Designing a minibinder against RpfG from Pelotomaculum

The target is the cyclic di-GMP phosphodiesterase response regulator RpfG from Pelotomaculum, and the sequence used here may be a single domain of it. The site is an almost entirely helical surface where aromatic and aliphatic side chains mix with polar and charged ones. All structures and outcomes below come from a structural model, so they are plausible predictions that no experiment has checked.

Target sequence: MLNEINKLMIALNNYDFEIYRHSISVSYIACRIAYHLGLQDKDISIITNAALLHDIGKVKIDKSILSKKEQLTGREWSIIKRHPESGVVMLKPYSWAKELLVLILYHHERWDGKGYFGVEANDIPLGARIIAVADAFDAMRTSRPYKKGKAWDESLSEIEKNSGMQFDPYLTERIIRLAYLIF

Starting binder sequence: MTELEKEIQKLIKEAEELAKKPKTKKNMAKLAELVFKVTVLQMAAVHTPYEKMDGYQYAMDILADYKK

Modelled complex:
Amino acid sequence: MLNEINKLMIALNNYDFEIYRHSISVSYIACRIAYHLGLQDKDISIITNAALLHDIGKVKIDKSILSKKEQLTGREWSIIKRHPESGVVMLKPYSWAKELLVLILYHHERWDGKGYFGVEANDIPLGARIIAVADAFDAMRTSRPYKKGKAWDESLSEIEKNSGMQFDPYLTERIIRLAYLIF
Amino acid sequence: MTELEKEIQKLIKEAEELAKKPKTKKNMAKLAELVFKVTVLQMAAVHTPYEKMDGYQYAMDILADYKK
Repeated sequence: MLNEINKLMIALNNYDFEIYRHSISVSYIACRIAYHLGLQDKDISIITNAALLHDIGKVKIDKSILSKKEQLTGREWSIIKRHPESGVVMLKPYSWAKELLVLILYHHERWDGKGYFGVEANDIPLGARIIAVADAFDAMRTSRPYKKGKAWDESLSEIEKNSGMQFDPYLTERIIRLAYLIF
Repeated sequence: MTELEKEIQKLIKEAEELAKKPKTKKNMAKLAELVFKVTVLQMAAVHTPYEKMDGYQYAMDILADYKK
């Protein structure tokens, strides 16, 4: 397992350093969320590994699309939106990845059902809901060519503002209360 | 210093030494592997006094500078 995950993470770094850095950061944040919510060690491990690999499917996308500084076309967006499915296809051969697949597939689902697949509320696995918060926090903290990253407290405020819409409101309430331990 | 913290420091020192070497695909891959290993050990330490160590971030900064 760890040897195979390591090889996949090295491949991700070779593809794009920022996606590698982002994946490491999201795995750490998701791990801390799961731990401070009191999840069992098995579930923490599943969520952590799914977070590490949540963007692995992006290695199948033409880098010119991901590196584009201009606004993406609808076609280019549809190509990017397939990375959860591409990640599942890449990981399906590994027996150890079986429990990660649903979390990777649904990590862009929204509590309000307006995500990639329209899965809503409690039909989204808890681990995918945790990864969604971790992913958004790192993304907000990270500067891009056209957008400066947000401060720590601004990032938490945005997560709180999107409670009940993008994010699970019950999960968000606990994460905000525990923010100094998590982040 | 716990055994986990000692291993993390050992890996960080290994990353520092590797970063002094010529930029090759082999050295780049090994440096990324060291960052990954530090991260795994830090997550294993989540319920210890070292739970908010910034060791993985320091190792990531080494890799970031090395890629430049």

The binder has 68 residues and meets the target with helix 2, helix 3 and the loop between them. Each round mutates the parent sequence, meaning the best design up to that point. Mutations always refer to the binder.

Round 1 tries M43L/H47K. M43, on helix 2, rests against target S27, Y28, C31 and T48, and H47, in the loop, against target Y35. With M43L/H47K, the predicted affinity of the binder for the target falls sharply. The model cannot place the variant reliably, so there are no new contacts to show which mutation is responsible.

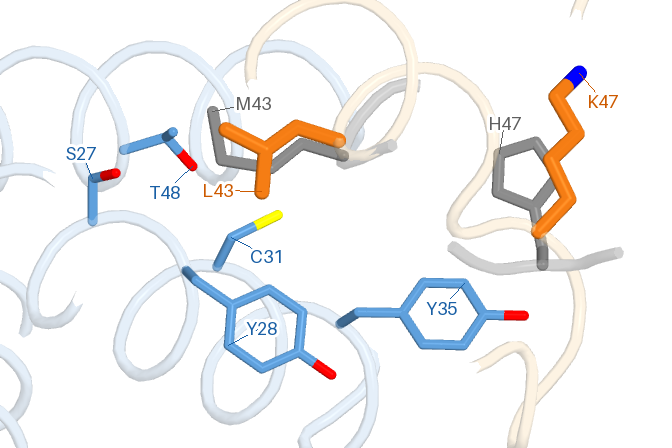
M43L/H47K near target S27, Y28, C31, Y35 and T48, with old side chains in gray, new ones in orange and target residues in blue. Only one of the repeated predictions is pictured each time, with dashes for its possible hydrogen bonds; only those that persist from model to model count as bonds in the text.

Round 2 tries F36V/L63G. F36, on helix 2, sits among target I5, N6, M9 and L52, while L63, on helix 3, lies on target F17 and Y20. The predicted effect on binding, judged against the parent sequence, is a large reduction. No dependable binding position emerges. Both mutations shrink a hydrophobic side chain, probably leaving gaps along both helices.

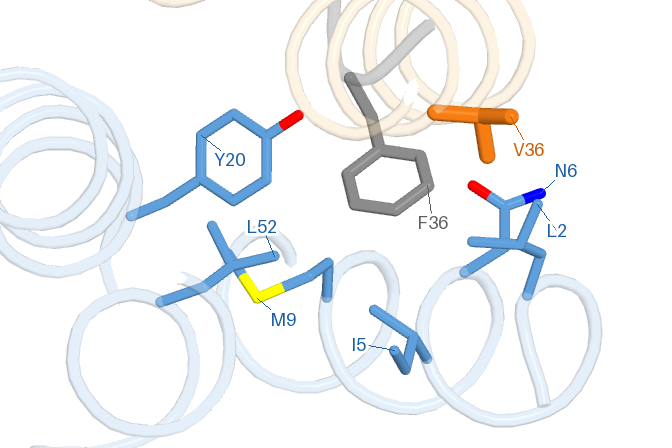
F36V near target I5, N6, M9 and L52.

Round 3 makes the loop mutations E51Q/K52G. E51 only grazes target Y28, R32, Y35 and H36, whereas K52 lies against target R32 and L181 and hydrogen bonds to the target backbone at Y180. Introduce E51Q/K52G and what you get is a steep decline in modelled binding. The arrangement of the complex becomes uncertain. Losing the lysine side chain may matter, as may losing a negative charge near target R32.

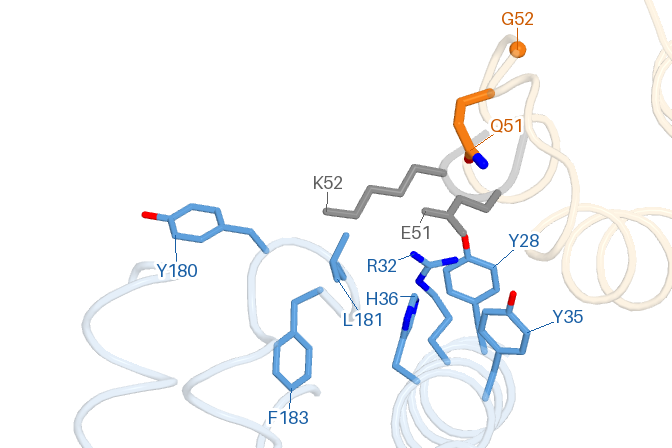
E51Q/K52G laid onto the parent's pose, near target R32, Y180, L181 and F183.

Round 4 tries T48Q/E51G, also in the loop. The binder's T48 has no lasting contact with the target, and E51 has only the light ones just described. With T48Q/E51G, computed affinity drops far below the parent's. The binder finds no clear position. Such sparse original contacts do not explain the loss, though loop shape or charge could be involved.

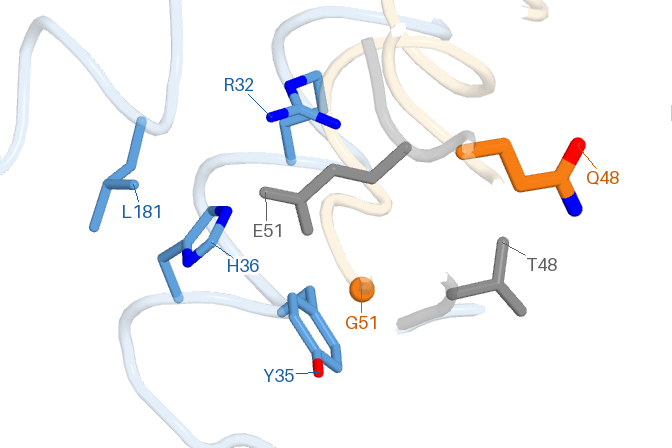
T48Q/E51G laid onto the parent's pose, near target R32, Y35, H36 and L181.

Round 5 tries A29K/M60Q. A29, on helix 2, just brushes target I10, and M60, on helix 3, fits against target F17, Y20, R21 and I24. The expected effect on binding, relative to the parent, is a large reduction. The model gives no trustworthy complex. A polar amide plausibly suits this mostly hydrophobic patch less well than methionine, although the lysine may contribute too.

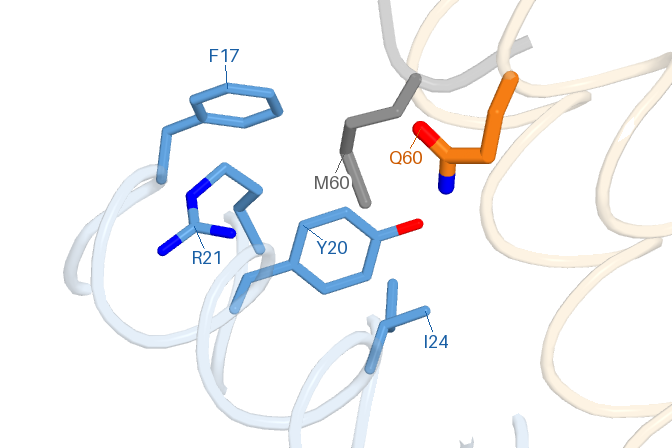
M60Q near target F17, Y20, R21 and I24.

Round 6 tries M43I/K67H. M43 contacts target S27, Y28, C31 and T48, and K67, near the end of helix 3, leans on target F17. Introduce this pair and what you get is a decline in predicted binding. I43 keeps the methionine's partners except target S27, and H67 still meets target F17, but binder V35 loses touch with target Y20. Looser packing along helix 2 may be the cause, though it cannot be assigned to either mutation.

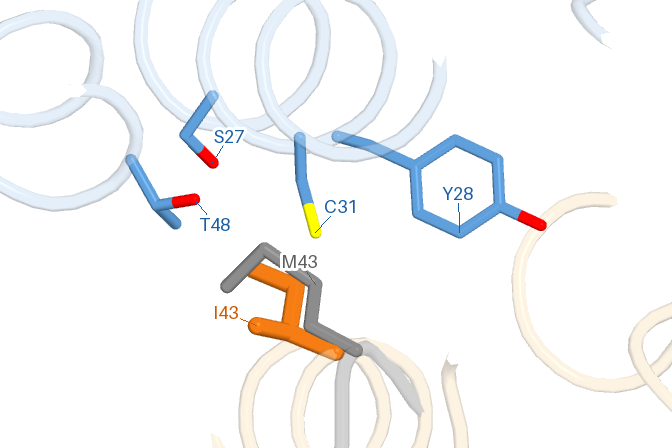
M43I near target S27, Y28, C31 and T48.

Round 7 tries M43K/H47K, replacing the methionine on the patch around target C31 and the histidine on target Y35. With M43K/H47K, predicted affinity falls a long way. The binder's placement is unresolved. Burying a charge at position 43 is likely to be costly, and because round 1 also contains H47K, the loss of the histidine is suspect as well.

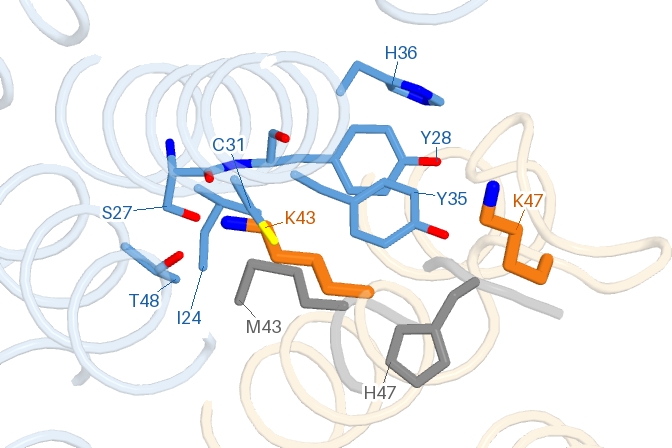
M43K/H47K laid onto the parent's pose, near target Y28, C31, Y35 and T48.

Round 8 tries E33L/Y56W. E33, on helix 2, touches and hydrogen bonds to target N6, and Y56, on helix 3, lies against target I24 and Y28. The modelled effect on binding, judged against the parent sequence, is a severe reduction. There is no reliable structure to inspect. Leucine cannot make the glutamate's hydrogen bond, and tryptophan may be too bulky for the tyrosine's space.

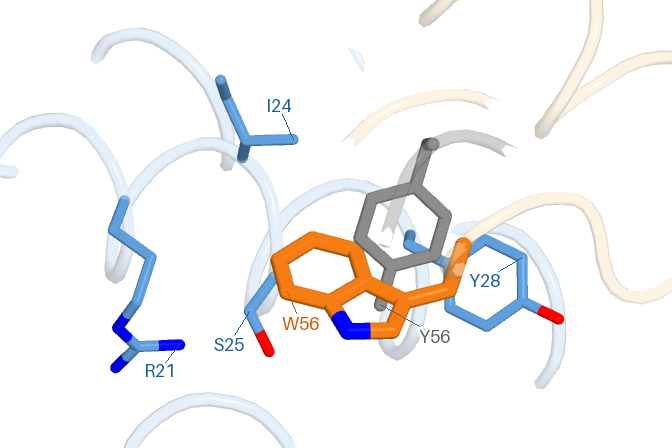
Y56W near target R21, I24, S25 and Y28.

Round 9 tries A29I/Y56F. A29 is at the edge of contact with target I10, and Y56 covers target I24 and Y28. Introduce A29I/Y56F and the result is a large decline in expected binding. The model does not settle on a complex. Phenylalanine keeps the ring, which suggests that the tyrosine hydroxyl matters or that isoleucine fits poorly at position 29; the contacts do not say which.

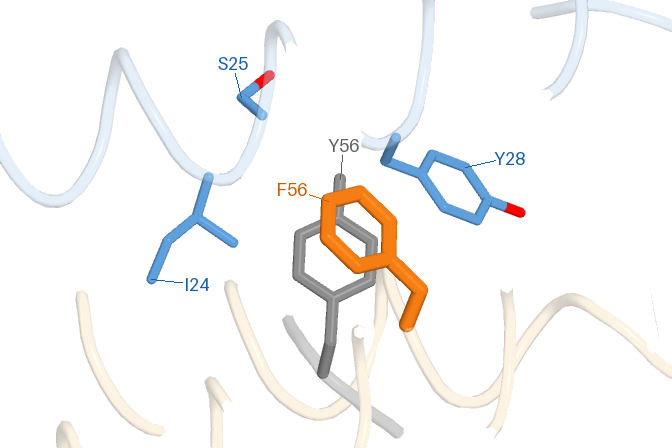
Y56F near target I24, S25 and Y28.

Round 10 tries V35E/Y56F. V35, on helix 2, sits against target Y20, and Y56 against target I24 and Y28. With V35E/Y56F, computed affinity falls steeply. No convincing binding position is found. Glutamate puts a charge into a hydrophobic contact, which could suffice, but Y56F is common to this round and the previous one and may also be harmful.

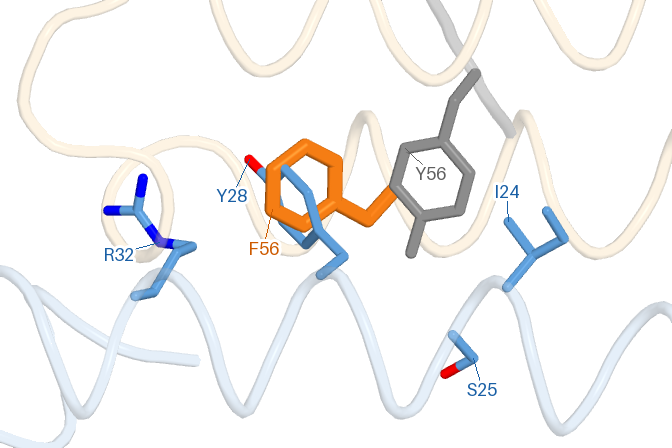
Y56F laid onto the parent's pose, near target I24, S25, Y28 and R32.

Round 11 tries F36K/M43V, both on helix 2. F36 occupies the patch around target M9 and L52, and M43 the one around target C31 and T48. The predicted effect on binding, compared with the parent, is a large reduction. The new contacts cannot be read with confidence. A charged lysine among nonpolar target side chains is a likely cause, and the valine's own effect is unknown.

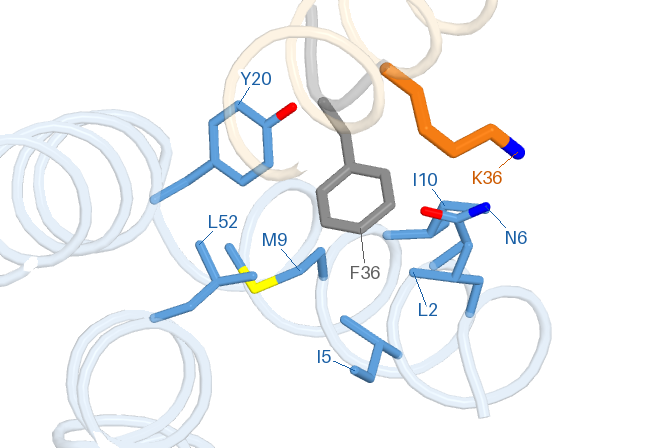
F36K near target I5, N6, M9 and L52.

Round 12 tries Y56S/K67S, both on helix 3, where Y56 meets target I24 and Y28 and K67 meets target F17. Introduce the two serines and what you get is a sharp decline in modelled binding. The binder has no well-defined place on the target. Serine is probably too short and polar to cover either surface.

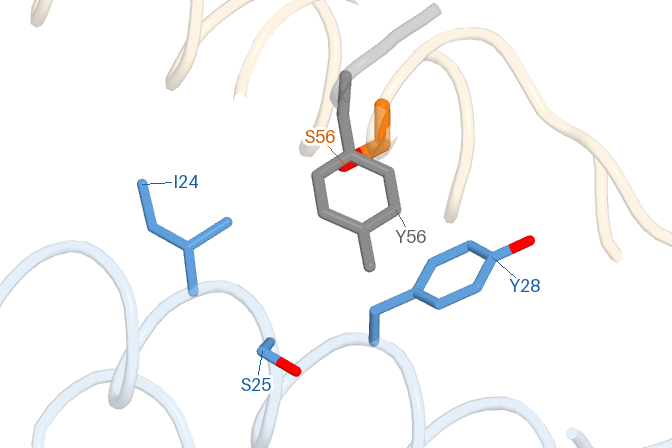
Y56S near target I24, S25 and Y28.

Round 13 tries F36M/E51F. F36 contacts target I5, N6, M9 and L52, and E51 skims target Y28, R32, Y35 and H36. With F36M/E51F, predicted affinity falls. M36 holds target M9 and L52 and gains I24, but gives up I5 and N6. F51 only grazes target R32, and binder E33 no longer rests against target N6. Methionine seems an incomplete substitute for the broad ring, though the lost charge at position 51 may also count.

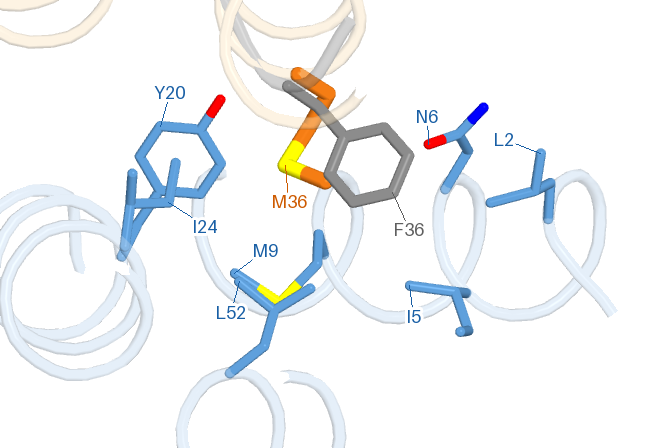
F36M near target I5, N6, M9, I24 and L52.

Round 14 tries F36N/K67E, replacing the ring beside target M9 and L52 and the lysine on target F17. The computed effect on binding, judged against the parent sequence, is a large reduction. The model is unsure where the binder goes. Asparagine is probably too small and polar for the hydrophobic patch, and the charge reversal at position 67 may add to the cost.

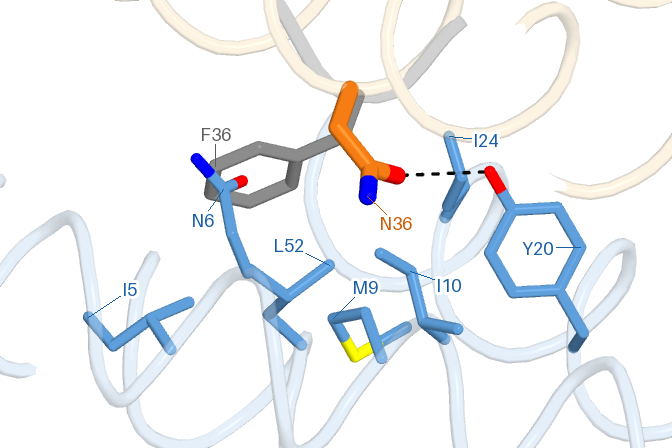
F36N near target I5, N6, M9 and L52.

Round 15 tries A29D/K67R. A29 scarcely reaches target I10, and K67 lies on target F17. Introduce A29D/K67R and what you get is a large improvement in predicted binding. D29 now sits against target I10 and hydrogen bonds to target N14. R67 stays on target F17 and hydrogen bonds to both the side chain and backbone of target N13, while binder E33 loses its hydrogen bond to target N6. Aspartate accepts hydrogen bonds and arginine donates them, so the pair plausibly ties both helices to these neighbouring asparagines. Neither mutation is tested alone, and both are carried forward into the new parent sequence.

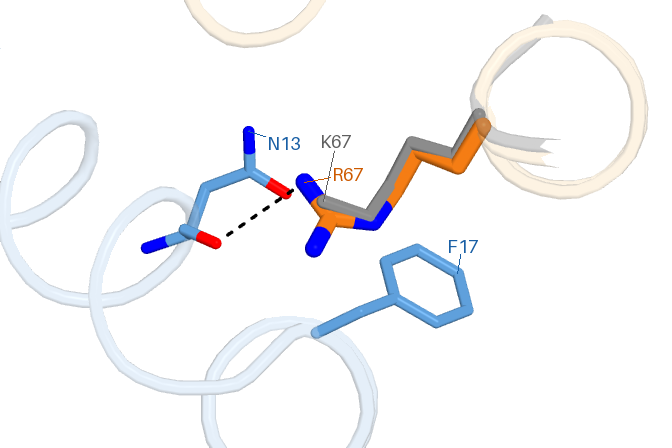
K67R near target N13 and F17.

Round 16 tries D29K/M60Q on this parent. D29 engages target I10 and N14, and M60 target F17, Y20, R21 and I24. With D29K/M60Q, expected affinity falls sharply. As in round 5, which has the same two replacements, no reliable complex forms in the model, even with R67 present. Lysine cannot stand in for aspartate as a hydrogen bond acceptor, and glutamine again seems too polar for its surroundings.

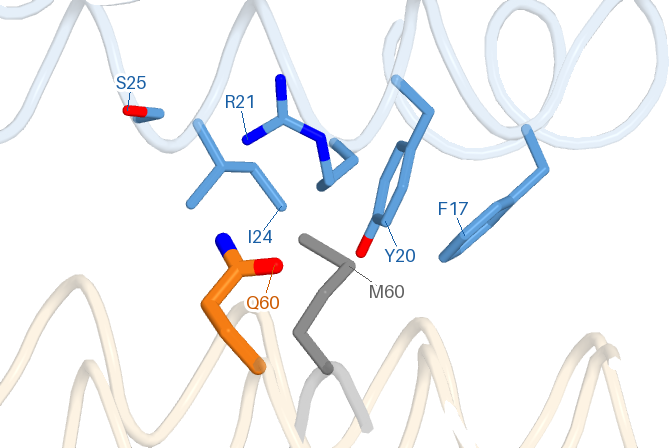
M60Q near target F17, Y20, R21, I24 and S25.

Round 17 tries M53V/L63S. M53, in the loop, lightly brushes target Y28, and L63 spans target F17 and Y20. The modelled effect on binding, relative to the parent, is a large reduction. V53 makes no consistent contact, and S63 reaches only target F17. Binder E33 and V35 also come away from target N6 and Y20, respectively. The leucine may help seat both helices around target Y20, although M53V could share the blame.

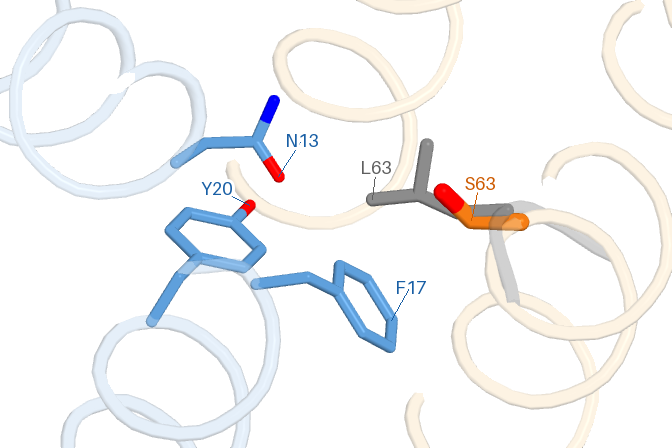
L63S near target N13, F17 and Y20.

Round 18 tries M43V/M60L. M43 touches target S27, Y28, C31 and T48, and M60 touches target F17, Y20, R21 and I24. Introduce M43V/M60L and what you get is an improvement in predicted binding. V43 keeps only target C31 and T48, L60 keeps all of the methionine's partners, and binder H47 gains a hydrogen bond to target D41. Leucine may offer the same hydrophobic cover with less flexibility, and the smaller valine may let the loop settle differently, but their contributions cannot be separated. Both mutations are kept.

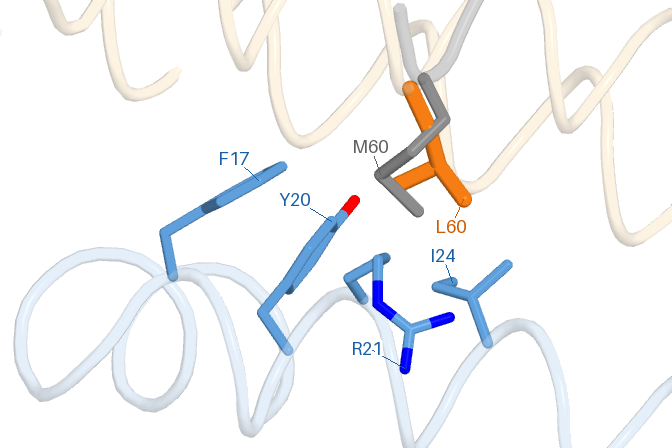
M60L near target F17, Y20, R21 and I24.

The best design overall is A29D/M43V/M60L/K67R. It is predicted to bind far better than the starting design, and its interface is modelled with confidence.

Final binder sequence: MTELEKEIQKLIKEAEELAKKPKTKKNMDKLAELVFKVTVLQVAAVHTPYEKMDGYQYALDILADYRK

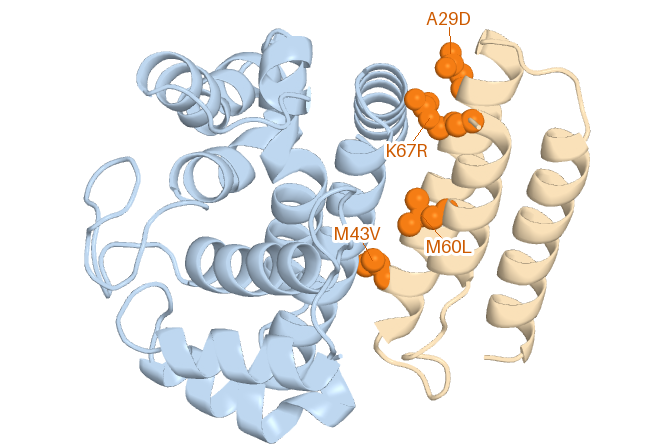
The whole final complex, with the target in pale blue, the binder in pale orange and the side chains that differ from the start as orange spheres.

For this target, the predictions favor a hydrophobic core spread over two binder helices. On helix 2, that means an aromatic F36 against target I5, M9 and L52, small nonpolar A32 and V35 against target Y20, and a compact V43 against target C31 and T48. On helix 3, it means Y56 against target I24 and Y28, and leucines at 60 and 63 over target F17 and Y20.

Around that core, they favor matched polar partners: D29 for target N14, R67 for target N13 and H47 for target D41. In the final model, binder E51 also forms a salt bridge with target R32, and binder K52 hydrogen bonds to the target backbone at Y180 and F183.

They disfavor designs that replace F36 or Y56, put a charge at 35 or 43, make 60 polar, shrink 63, or give up the loop's H47, E51 or K52. Because every round changes two residues, these single-position preferences are inferences, best supported where several variants agree, as at 36 and 56.